# Fitting an antibody Fv to an ACT domain

A glutamate, lodged between lysines on a helix, stood out in an otherwise largely basic site on the target, an ACT domain-containing protein from Peptoclostridium. The binder was an antibody Fv. All structures and binding effects described here came from computation, and none was measured.

Target sequence: MERMLSLKVESGMETLLRVVGVLRRKEFDIKNLQMDFSQCGGSSLLITLNDSEKQGLKQAIKQMEKLVDVYEITEFKGEN

Starting Fv: VH: QVQLVQSGAELKKPGASVKLSCKASGYTYTSYSMSWVKQATGQGLEWIGEIIVRPDLAYYNEKFKGRATLTADKSTSTAYMELRSLRSEDSAVYFCARQELRDDSAIWGTGTTVTVSS VL: DIQMTQSPSSLSASVGDRVTITCKASDHVGDNLAWYQQKPGQAPRLLISGASTLQTGVPSRFSGSGTGKDYTLTISSLQPEDFATYYCQQDYSDPSTFGGGTKVEIK

Here is the predicted structure of the unmutated complex.
């Protein structure tokens, strides 16, 4: 089942590289990555992944929480 | 230089609690997580859990859940591990360790010996 | 939980020998594999991260290799300061787990 994480990032492209590095190293099943770079504040990042018991949403949240320039990590439920 | 300095040896009786400290210096404490690892005398290493300092979120090995509590004090750059309802098998050296996912670094504390005996 | 089986549990070797230590995971761990050196009375010292990445200040005679479930630490020419116990650790999934250790002794 696909799940979506919404998070804010600082330091734009550098933080995106760290996010992708973790996603690759931990082998999350990623379906989509969307990042909007903000000129006035933190950029936003949406991660779509297939959920699972080992490398699913819960583990992805934990790994994102460990990144210093990543914040406001929430599951994006989609409907309004 | 990065250092993790741990509190001194503890002698406890069964049923008591112990709270160990790990003082960090030489880096931005809130940028890293802190893991705790047990090593019983002459034995291997066992992961207790990890606290992510900035959001103050702790994750535990199920074997220690309910008895271990990980906390962090950002103002003093100090991590704590409390272990309740001590048993003789809790006699061990306890290490704190910092691991950073950004650059894959790892630094270990000096270790604290806990002895549980009646 | 992912179990890490390390072999041999001990070995005796002479200075200059090539030493190989293996670590087998009960499930896939990818590149989330570290090797540590520990001397008596000391904390573990990280040697290799990401299965094969040599840490700063670690001599080049140490190397790591492997993929999936099977990993190897190699010491190409054993030195006197290398007599210690070595551990692997997976950090692919919680709980993080360690191998049982390999004690490298002077022959």
């Amino acid at each position: 089942m696909e799940r979506m994480l919404s998070l804010k990032v600082e330091s734009g492209m550098e933080t995106l590289l760290r996010v992708v590095g973790v996603l690759r190293r931990k082998e999350f099943d990623i379906k989509n990555l969307q990042m909007d770079f903000s000129q006035c504040g933190g950029s936003s990042l949406l991660i779509t992944l297939n959920d699972s018991e080992k490398q699913g949403l819960k583990q992805a949240i934990k790994q994102m929480e460990k990144l210093v320039d990543v914040y406001e990590i929430t599951e994006f439920k989609g409907e309004n | 230089q990065v250092q993790l300095v741990q509190s001194g040896a503890e002698l406890k009786k069964p049923g008591a609690s112990v709270k160990l400290s790990c003082k960090a210096s030489g880096y931005t404490y809130t940028s890293y997580s802190m893991s705790w690892v047990k090593q019983a005398t002459g034995q291997g290493l066992e992961w207790i859990g990890e606290i992510i300092v900035r959001p103050d979120l702790a994750y535990y090995n199920e074997k220690f859940k309910g008895r271990a509590t990980l906390t962090a004090d950002k103002s003093t750059s100090t991590a704590y591990m409390e272990l309740r309802s001590l048993r003789s098998e809790d006699s061990a050296v306890y290490f704190c360790a910092r691991q950073e996912l950004r650059d894959d670094s790892a630094i270990w504390g000096t270790g604290t010996t806990v002895t549980v005996s009646s | 939980d992912i179990q890490m089986t390390q072999s041999p549990s001990s070995l005796s070797a002479s200075v200059g020998d090539r030493v190989t230590i293996t670590c087998k995971a009960s499930d896939h761990v990818g590149d989330n594999l570290a090797w540590y050196q520990q001397k008596p009375g000391q904390a573990p010292r990280l040697l290799i991260s990401g299965a094969s990445t040599l840490q700063t200040g670690v001599p080049s005679r140490f190397s790591g290799s492997g993929t999936g479930k099977d990993y190897t630490l190699t010491i190409s020419s054993l030195q006197p300061e290398d007599f210690a116990t070595y551990y692997c650790q997976q950090d692919y999934s919680d709980p993080s787990t360690f191998g049982g250790g390999t004690k490298v002794e002077i022959k």

Numbering runs sequentially along each chain and follows no antibody scheme. Binder residues carry VH or VL, and residues without a chain label belong to the target.

In the starting model, CDR-H2 lay against that glutamate, E65, and its neighbours K62 and K66. VL met the stretch from R25 to E27, along with K54, Q55 and K62. Each mutant was built from, and compared with, the best design so far, called the working design.

## 1. VH R54L/L101P

The VH R54L/L101P mutant was predicted to bind far worse than the working design. VH R54 had donated hydrogen bonds to the backbone of E65, L67 and V70 while resting against V68, and a leucine side chain has no donors. VH L101, in CDR-H3, had only grazed V22, but proline could have constrained that loop. The mutant could not be placed reliably on the target, so these explanations remained inferences.

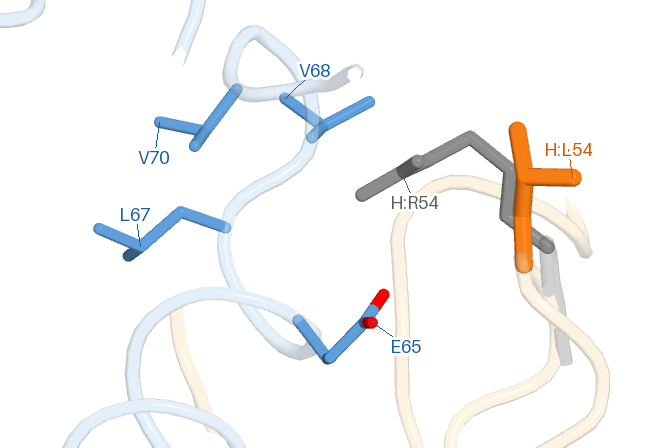
VH R54L, laid onto the earlier design's pose, with the old side chain in gray, the new one in orange and target E65, L67, V68 and V70 in blue. Only one of the repeated predictions is pictured each time, with dashes for its possible hydrogen bonds; only those that persist from model to model count as bonds in the text.

## 2. VH Y59Q/L101H

Compared with the working design, the binder carrying VH Y59Q/L101H showed a large loss of predicted affinity. No dependable pose emerged. VH Y59 had lain against K62, and glutamine lacks the flat ring that suits a lysine's hydrocarbon stem. Histidine at VH 101 also replaced a light hydrophobic touch on V22 with a polar ring. Either mutation could have been responsible.

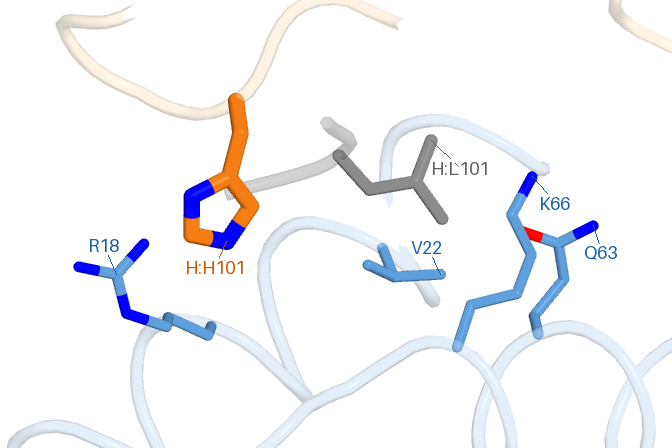
VH L101H, laid onto the earlier design's pose, near target R18, V22, Q63 and K66.

## 3. VH S31G/R54L/E100D

With VH S31G/R54L/E100D in place, predicted binding fell. VH L54 merely brushed E65, without the arginine's backbone hydrogen bonds or its contact with V68. VH G31 skimmed K66 and V68 as serine had, and neither acid at VH 100 held a steady contact. New hydrogen bonds from VH Y59 to E65 and VL N32 to K26 did not compensate. Losing the arginine was the likeliest cause, although it was not tested alone.

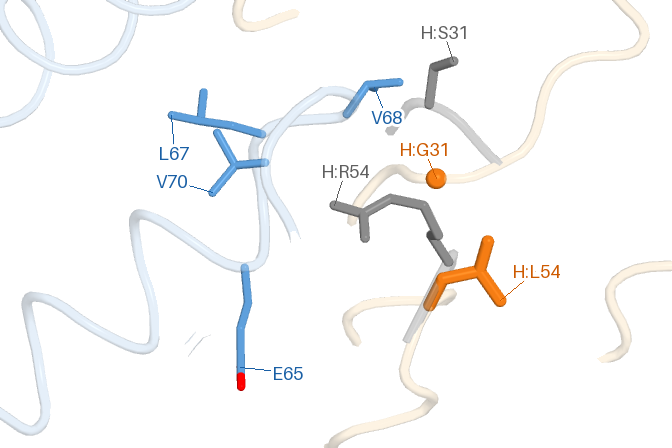
VH R54L and S31G with target E65, L67, V68 and V70.

## 4. VH D103R/VL D91T

The binder with VH D103R/VL D91T was predicted to underperform the working design by a wide margin. Its position on the target was uncertain. VH D103 had made no lasting contact, and VL D91 had bonded to K26 through its own backbone, which threonine also possesses. The old contacts thus explained little, but removing acids and adding arginine plausibly made the Fv a poorer partner for a basic surface.

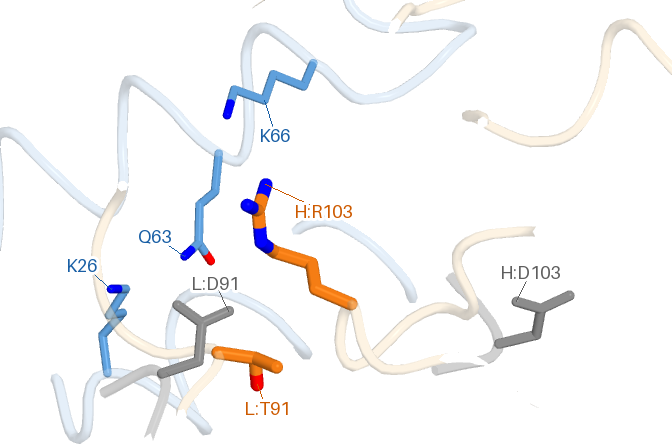
VL D91T and VH D103R with target K26, Q63 and K66.

## 5. VH E50F/P55A

For the VH E50F/P55A mutant, the modelled interface bound much more weakly. VH E50 had formed salt bridges with K62 and K66, whereas VH P55 had scarcely reached E65. Phenylalanine offered those lysines bulk with no counter-charge. This made VH E50F the stronger suspect, though no trustworthy complex was available to check.

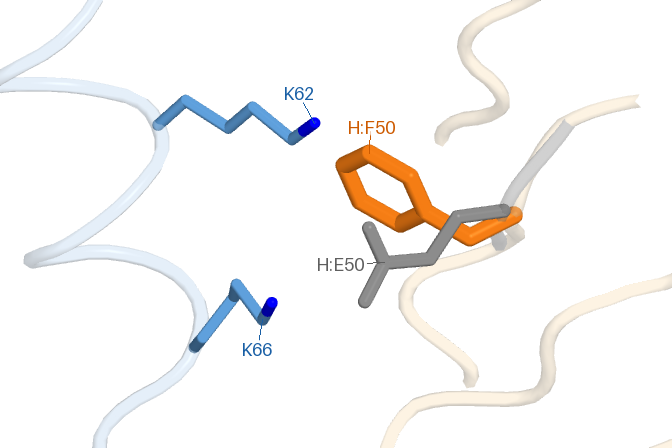
VH E50F, laid onto the earlier design's pose, beside target K62 and K66.

## 6. VL H28S/Y92D

Relative to the working design, VL H28S/Y92D lost predicted affinity. VL H28 had leaned on E27 and hydrogen-bonded to it, and serine made no steady contact. VL Y92 had covered E27 and Q55, with a backbone hydrogen bond to Q55. Aspartate turned instead to K26, forming a salt bridge and a backbone hydrogen bond.

The neighbours rearranged too. VL D91 traded its bond to K26 for a salt bridge with K66, and VL D94 gained contacts with Q59 and K62, but VL D27 released K54 and VL N32 lost its bond to R25. The new charge pairs apparently could not replace the fit of the rings around E27.

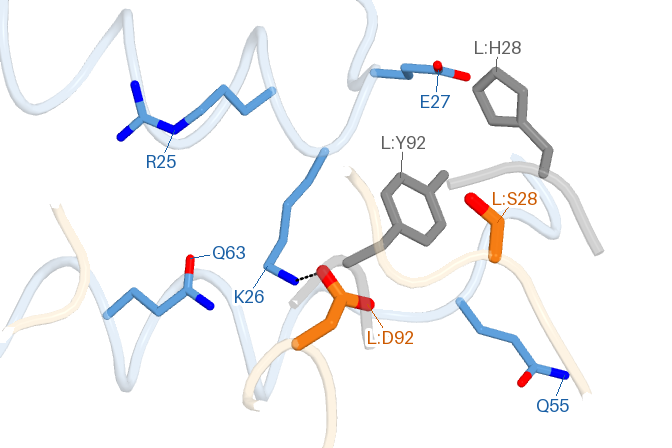
VL Y92D and H28S with target R25, K26, E27, Q55 and Q63.

## 7. VH P55Y/VL D91Q

With VH P55Y/VL D91Q in place, predicted binding rose. Where proline had hardly met E65, VH Y55 settled against it and hydrogen-bonded to the backbone of V70, a bond that VH R54 gave up. VL Q91 kept the backbone hydrogen bond to K26. Elsewhere, VH Y59 bonded to E65, and the backbones of VH L101 and R102 bonded to R25.

Tyrosine's reach and polar tip offered the clearest explanation, though the mutations were not separated. Both passed into the working design.

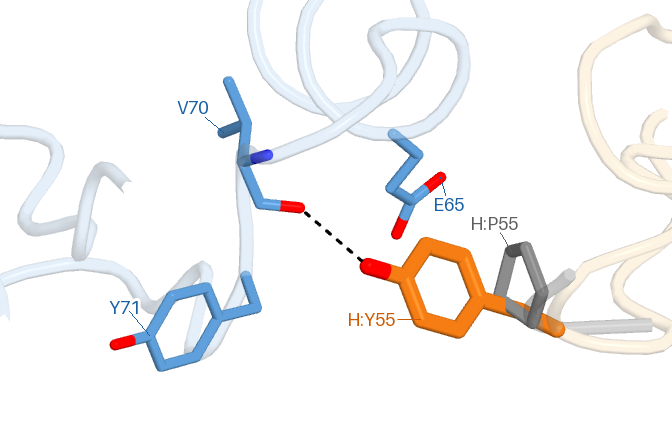
VH P55Y with target E65, V70 and Y71.

## 8. VH S31E/L101E

The binder with VH S31E/L101E was predicted to outbind the working design. VH E31 rested against V68, which serine had only skimmed. VH L101 had by then been nestled against V22, K66 and L67, with its backbone bonded to R25, and glutamate exchanged all this for a salt bridge with K26. VH R102 lost its backbone bond to R25, and VH D104 lost its salt bridges to R25 and K26.

Given those losses, contacts alone did not account for the gain. Added negative charge facing a basic site may have helped. Both mutations were carried forward.

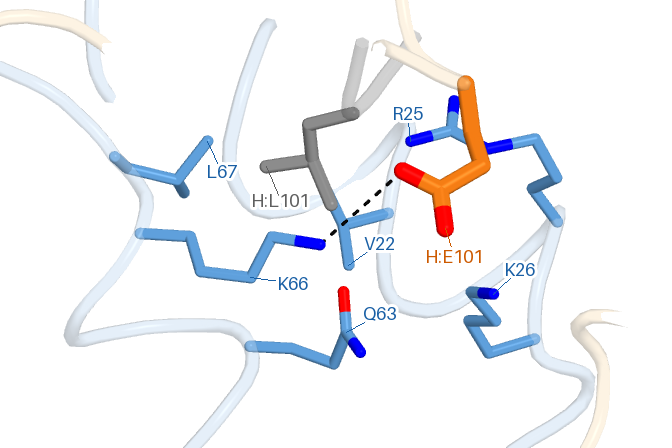
VH L101E with target V22, R25, K26, Q63, K66 and L67.

## 9. VH S33T/R102K

The VH S33T/R102K mutant was predicted to bind about as well as the working design. Threonine's extra methyl group accompanied a fuller contact with K66. VH K102 gave up the arginine's contact with R25 and L67 for a backbone hydrogen bond to R25. Meanwhile, VH E101 reached R18 and L67, and VH E50 drew against K62. These conservative mutations seemed to redistribute contacts without net benefit, and neither was kept.

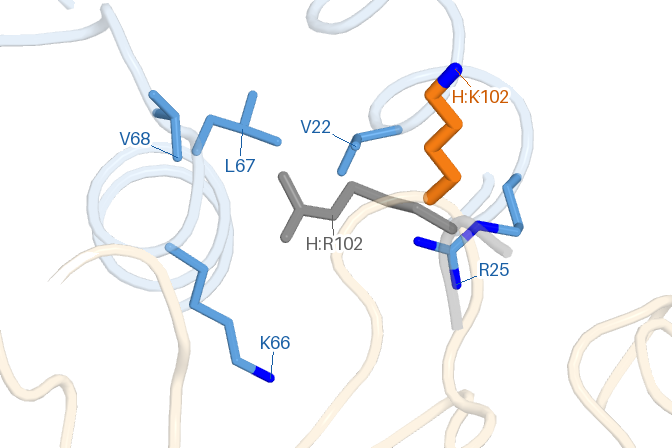
VH R102K with target V22, R25, K66, L67 and V68.

## 10. VH E101P/VL D94S

Against the working design, the binder carrying VH E101P/VL D94S showed a steep drop in predicted affinity. The model found no convincing placement for it. VH E101 had paired with K26, and VL D94 had both touched and paired with K62. Neither replacement could form a salt bridge, and proline may also have distorted CDR-H3.

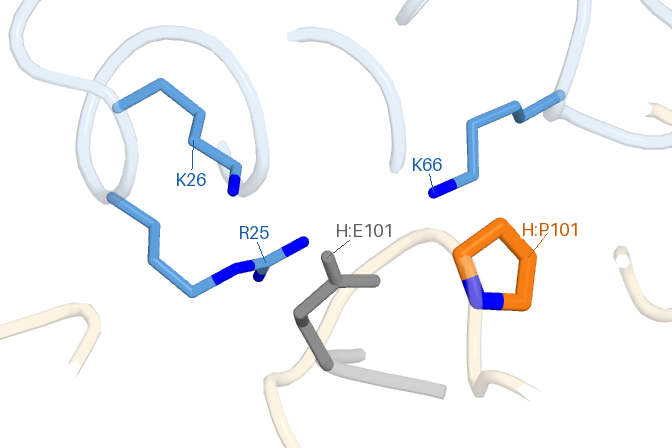
VH E101P, laid onto the earlier design's pose, near target R25, K26 and K66.

## 11. VH Y55F/VL D94T

With VH Y55F/VL D94T in place, predicted binding fell sharply. Phenylalanine retained the ring that had lain on E65 but lacked the hydroxyl to bond with the V70 backbone. Threonine removed the VL 94 charge that had paired with K62. The pose was unresolved, and the cost of the missing hydroxyl could not be separated from that of the missing acid.

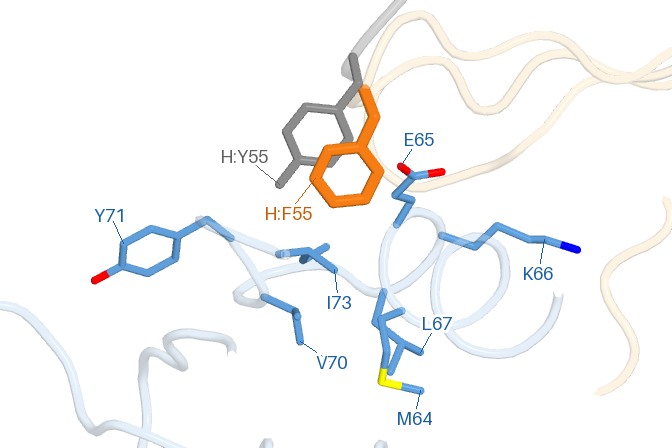
VH Y55F, laid onto the earlier design's pose, with target M64, E65, K66, L67, V70, Y71 and I73.

## 12. VH Y59N/E101Q/R102W

The binder with VH Y59N/E101Q/R102W was predicted to fall far short of the working design. The shorter VH N59 kept neither tyrosine's contact with K62 nor its hydrogen bond to E65. Neutral VH Q101 lost the K26 salt bridge and only brushed K66 and L67. VH W102 lay against R18, whereas arginine had met R25 and L67. VH E50 also lost its salt bridge with K62, so the damage appeared to span CDR-H2 and CDR-H3.

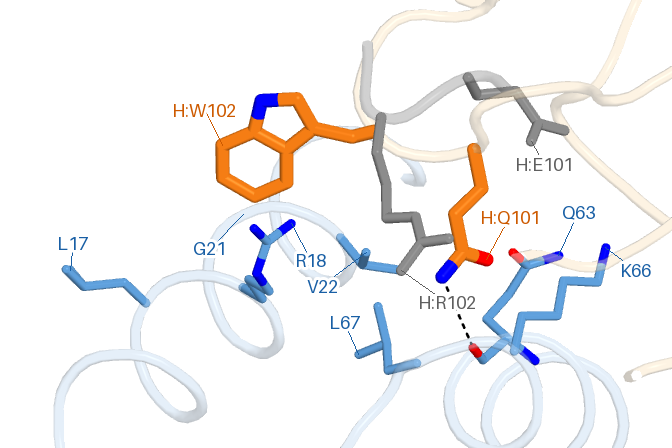
VH R102W and E101Q with target L17, R18, G21, V22, Q63, K66 and L67.

## 13. VH S33G/R54S/VL D94T

For the VH S33G/R54S/VL D94T mutant, the computed interface was much weaker. No reliable complex was obtained. VH S33 had been marginal at K66, but serine at VH 54 was probably too short to inherit arginine's bonds to the E65 and L67 backbone or its contact with V68. VL D94T again removed a partner for K62, making its loss a recurring suspect.

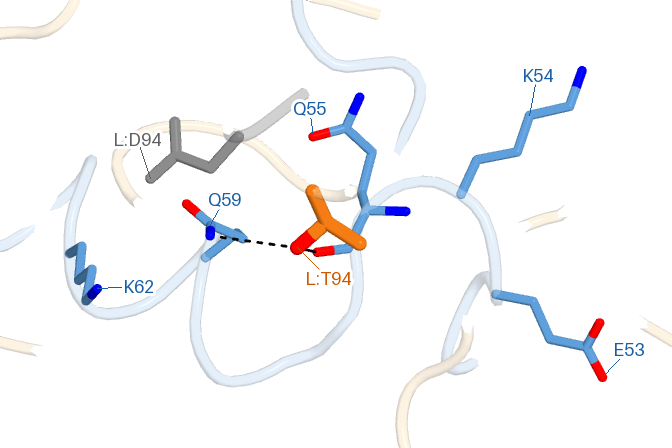
VL D94T with target E53, K54, Q55, Q59 and K62.

## 14. VH Y59L/VL Y92S/S93A

In comparison with the working design, VH Y59L/VL Y92S/S93A suffered a large loss of predicted affinity. Its binding mode could not be established. Leucine could not reproduce the hydrogen bond from VH Y59 to E65, and serine lacked the ring that VL Y92 had spread over E27 and Q55. VL S93 had only fleetingly met K54 and Q55, so the missing tyrosines seemed the likelier cause.

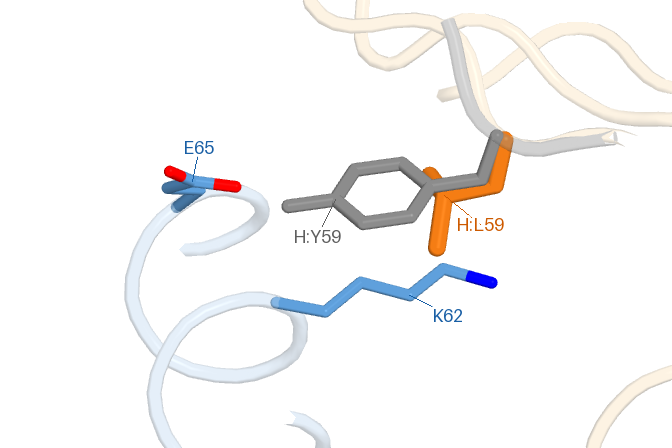
VH Y59L, laid onto the earlier design's pose, beside target K62 and E65.

## 15. VH T30K/L57K/Q99G

With VH T30K/L57K/Q99G in place, predicted binding increased. VH K57 preserved leucine's contact with E65 and added a salt bridge, as suits a hydrocarbon stem ending in a positive charge. VH 30 and 99 made no steady target contact before or after. However, the VH E100 backbone gained a hydrogen bond to K66, and VH E101 engaged R18 and L67, perhaps because glycine let CDR-H3 adjust. No mutation could be credited alone, and all were retained.

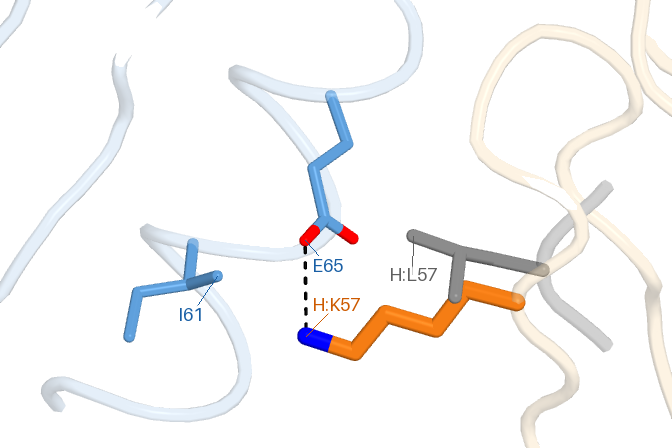
VH L57K with target I61 and E65.

## The final design and the target's preferences

The best design combined VH T30K/S31E/P55Y/L57K/Q99G/L101E with VL D91Q. It was predicted to bind far better than the starting Fv, with a confidently modelled interface.

Final Fv: VH: QVQLVQSGAELKKPGASVKLSCKASGYTYKEYSMSWVKQATGQGLEWIGEIIVRYDKAYYNEKFKGRATLTADKSTSTAYMELRSLRSEDSAVYFCARGEERDDSAIWGTGTTVTVSS VL: DIQMTQSPSSLSASVGDRVTITCKASDHVGDNLAWYQQKPGQAPRLLISGASTLQTGVPSRFSGSGTGKDYTLTISSLQPEDFATYYCQQQYSDPSTFGGGTKVEIK

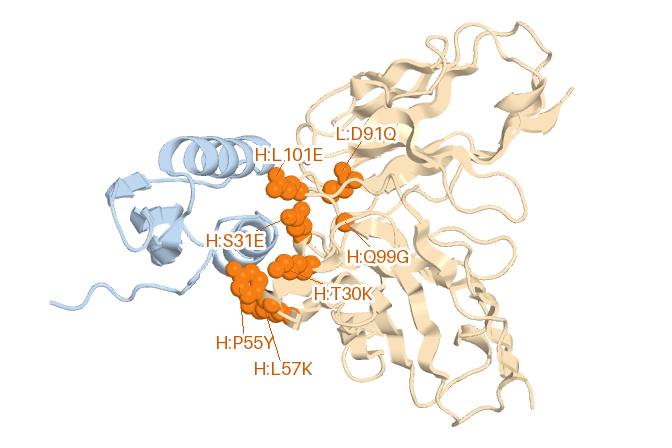
The final complex, with the target in pale blue, the binder in pale orange and the side chains that differ from the start as orange spheres.

The predictions favored acids facing the target's basic residues. In the final model, VH E50 paired with K62 and K66, VH E101 with R18, VH D103 with K26 and K66, VL D94 with K62, and VL D27 with K54. Around E65 they favored long side chains with polar tips: lysine at VH 57 for the charge, arginine at VH 54 and tyrosine at VH 55 for the nearby backbone, and tyrosine at VH 59 to span K62 and E65. The rings of VL H28 and Y92 suited E27 and Q55, while VH E31 rested on V68. VL 91 bonded through its backbone and accepted glutamine.

Since every mutant combined mutations, the cautions for single positions remained inferences. The predictions weighed against shortening VH R54, replacing the interface tyrosines, putting proline at VH 101, and stripping the acids from VH 50, 101 or 103 or VL 94.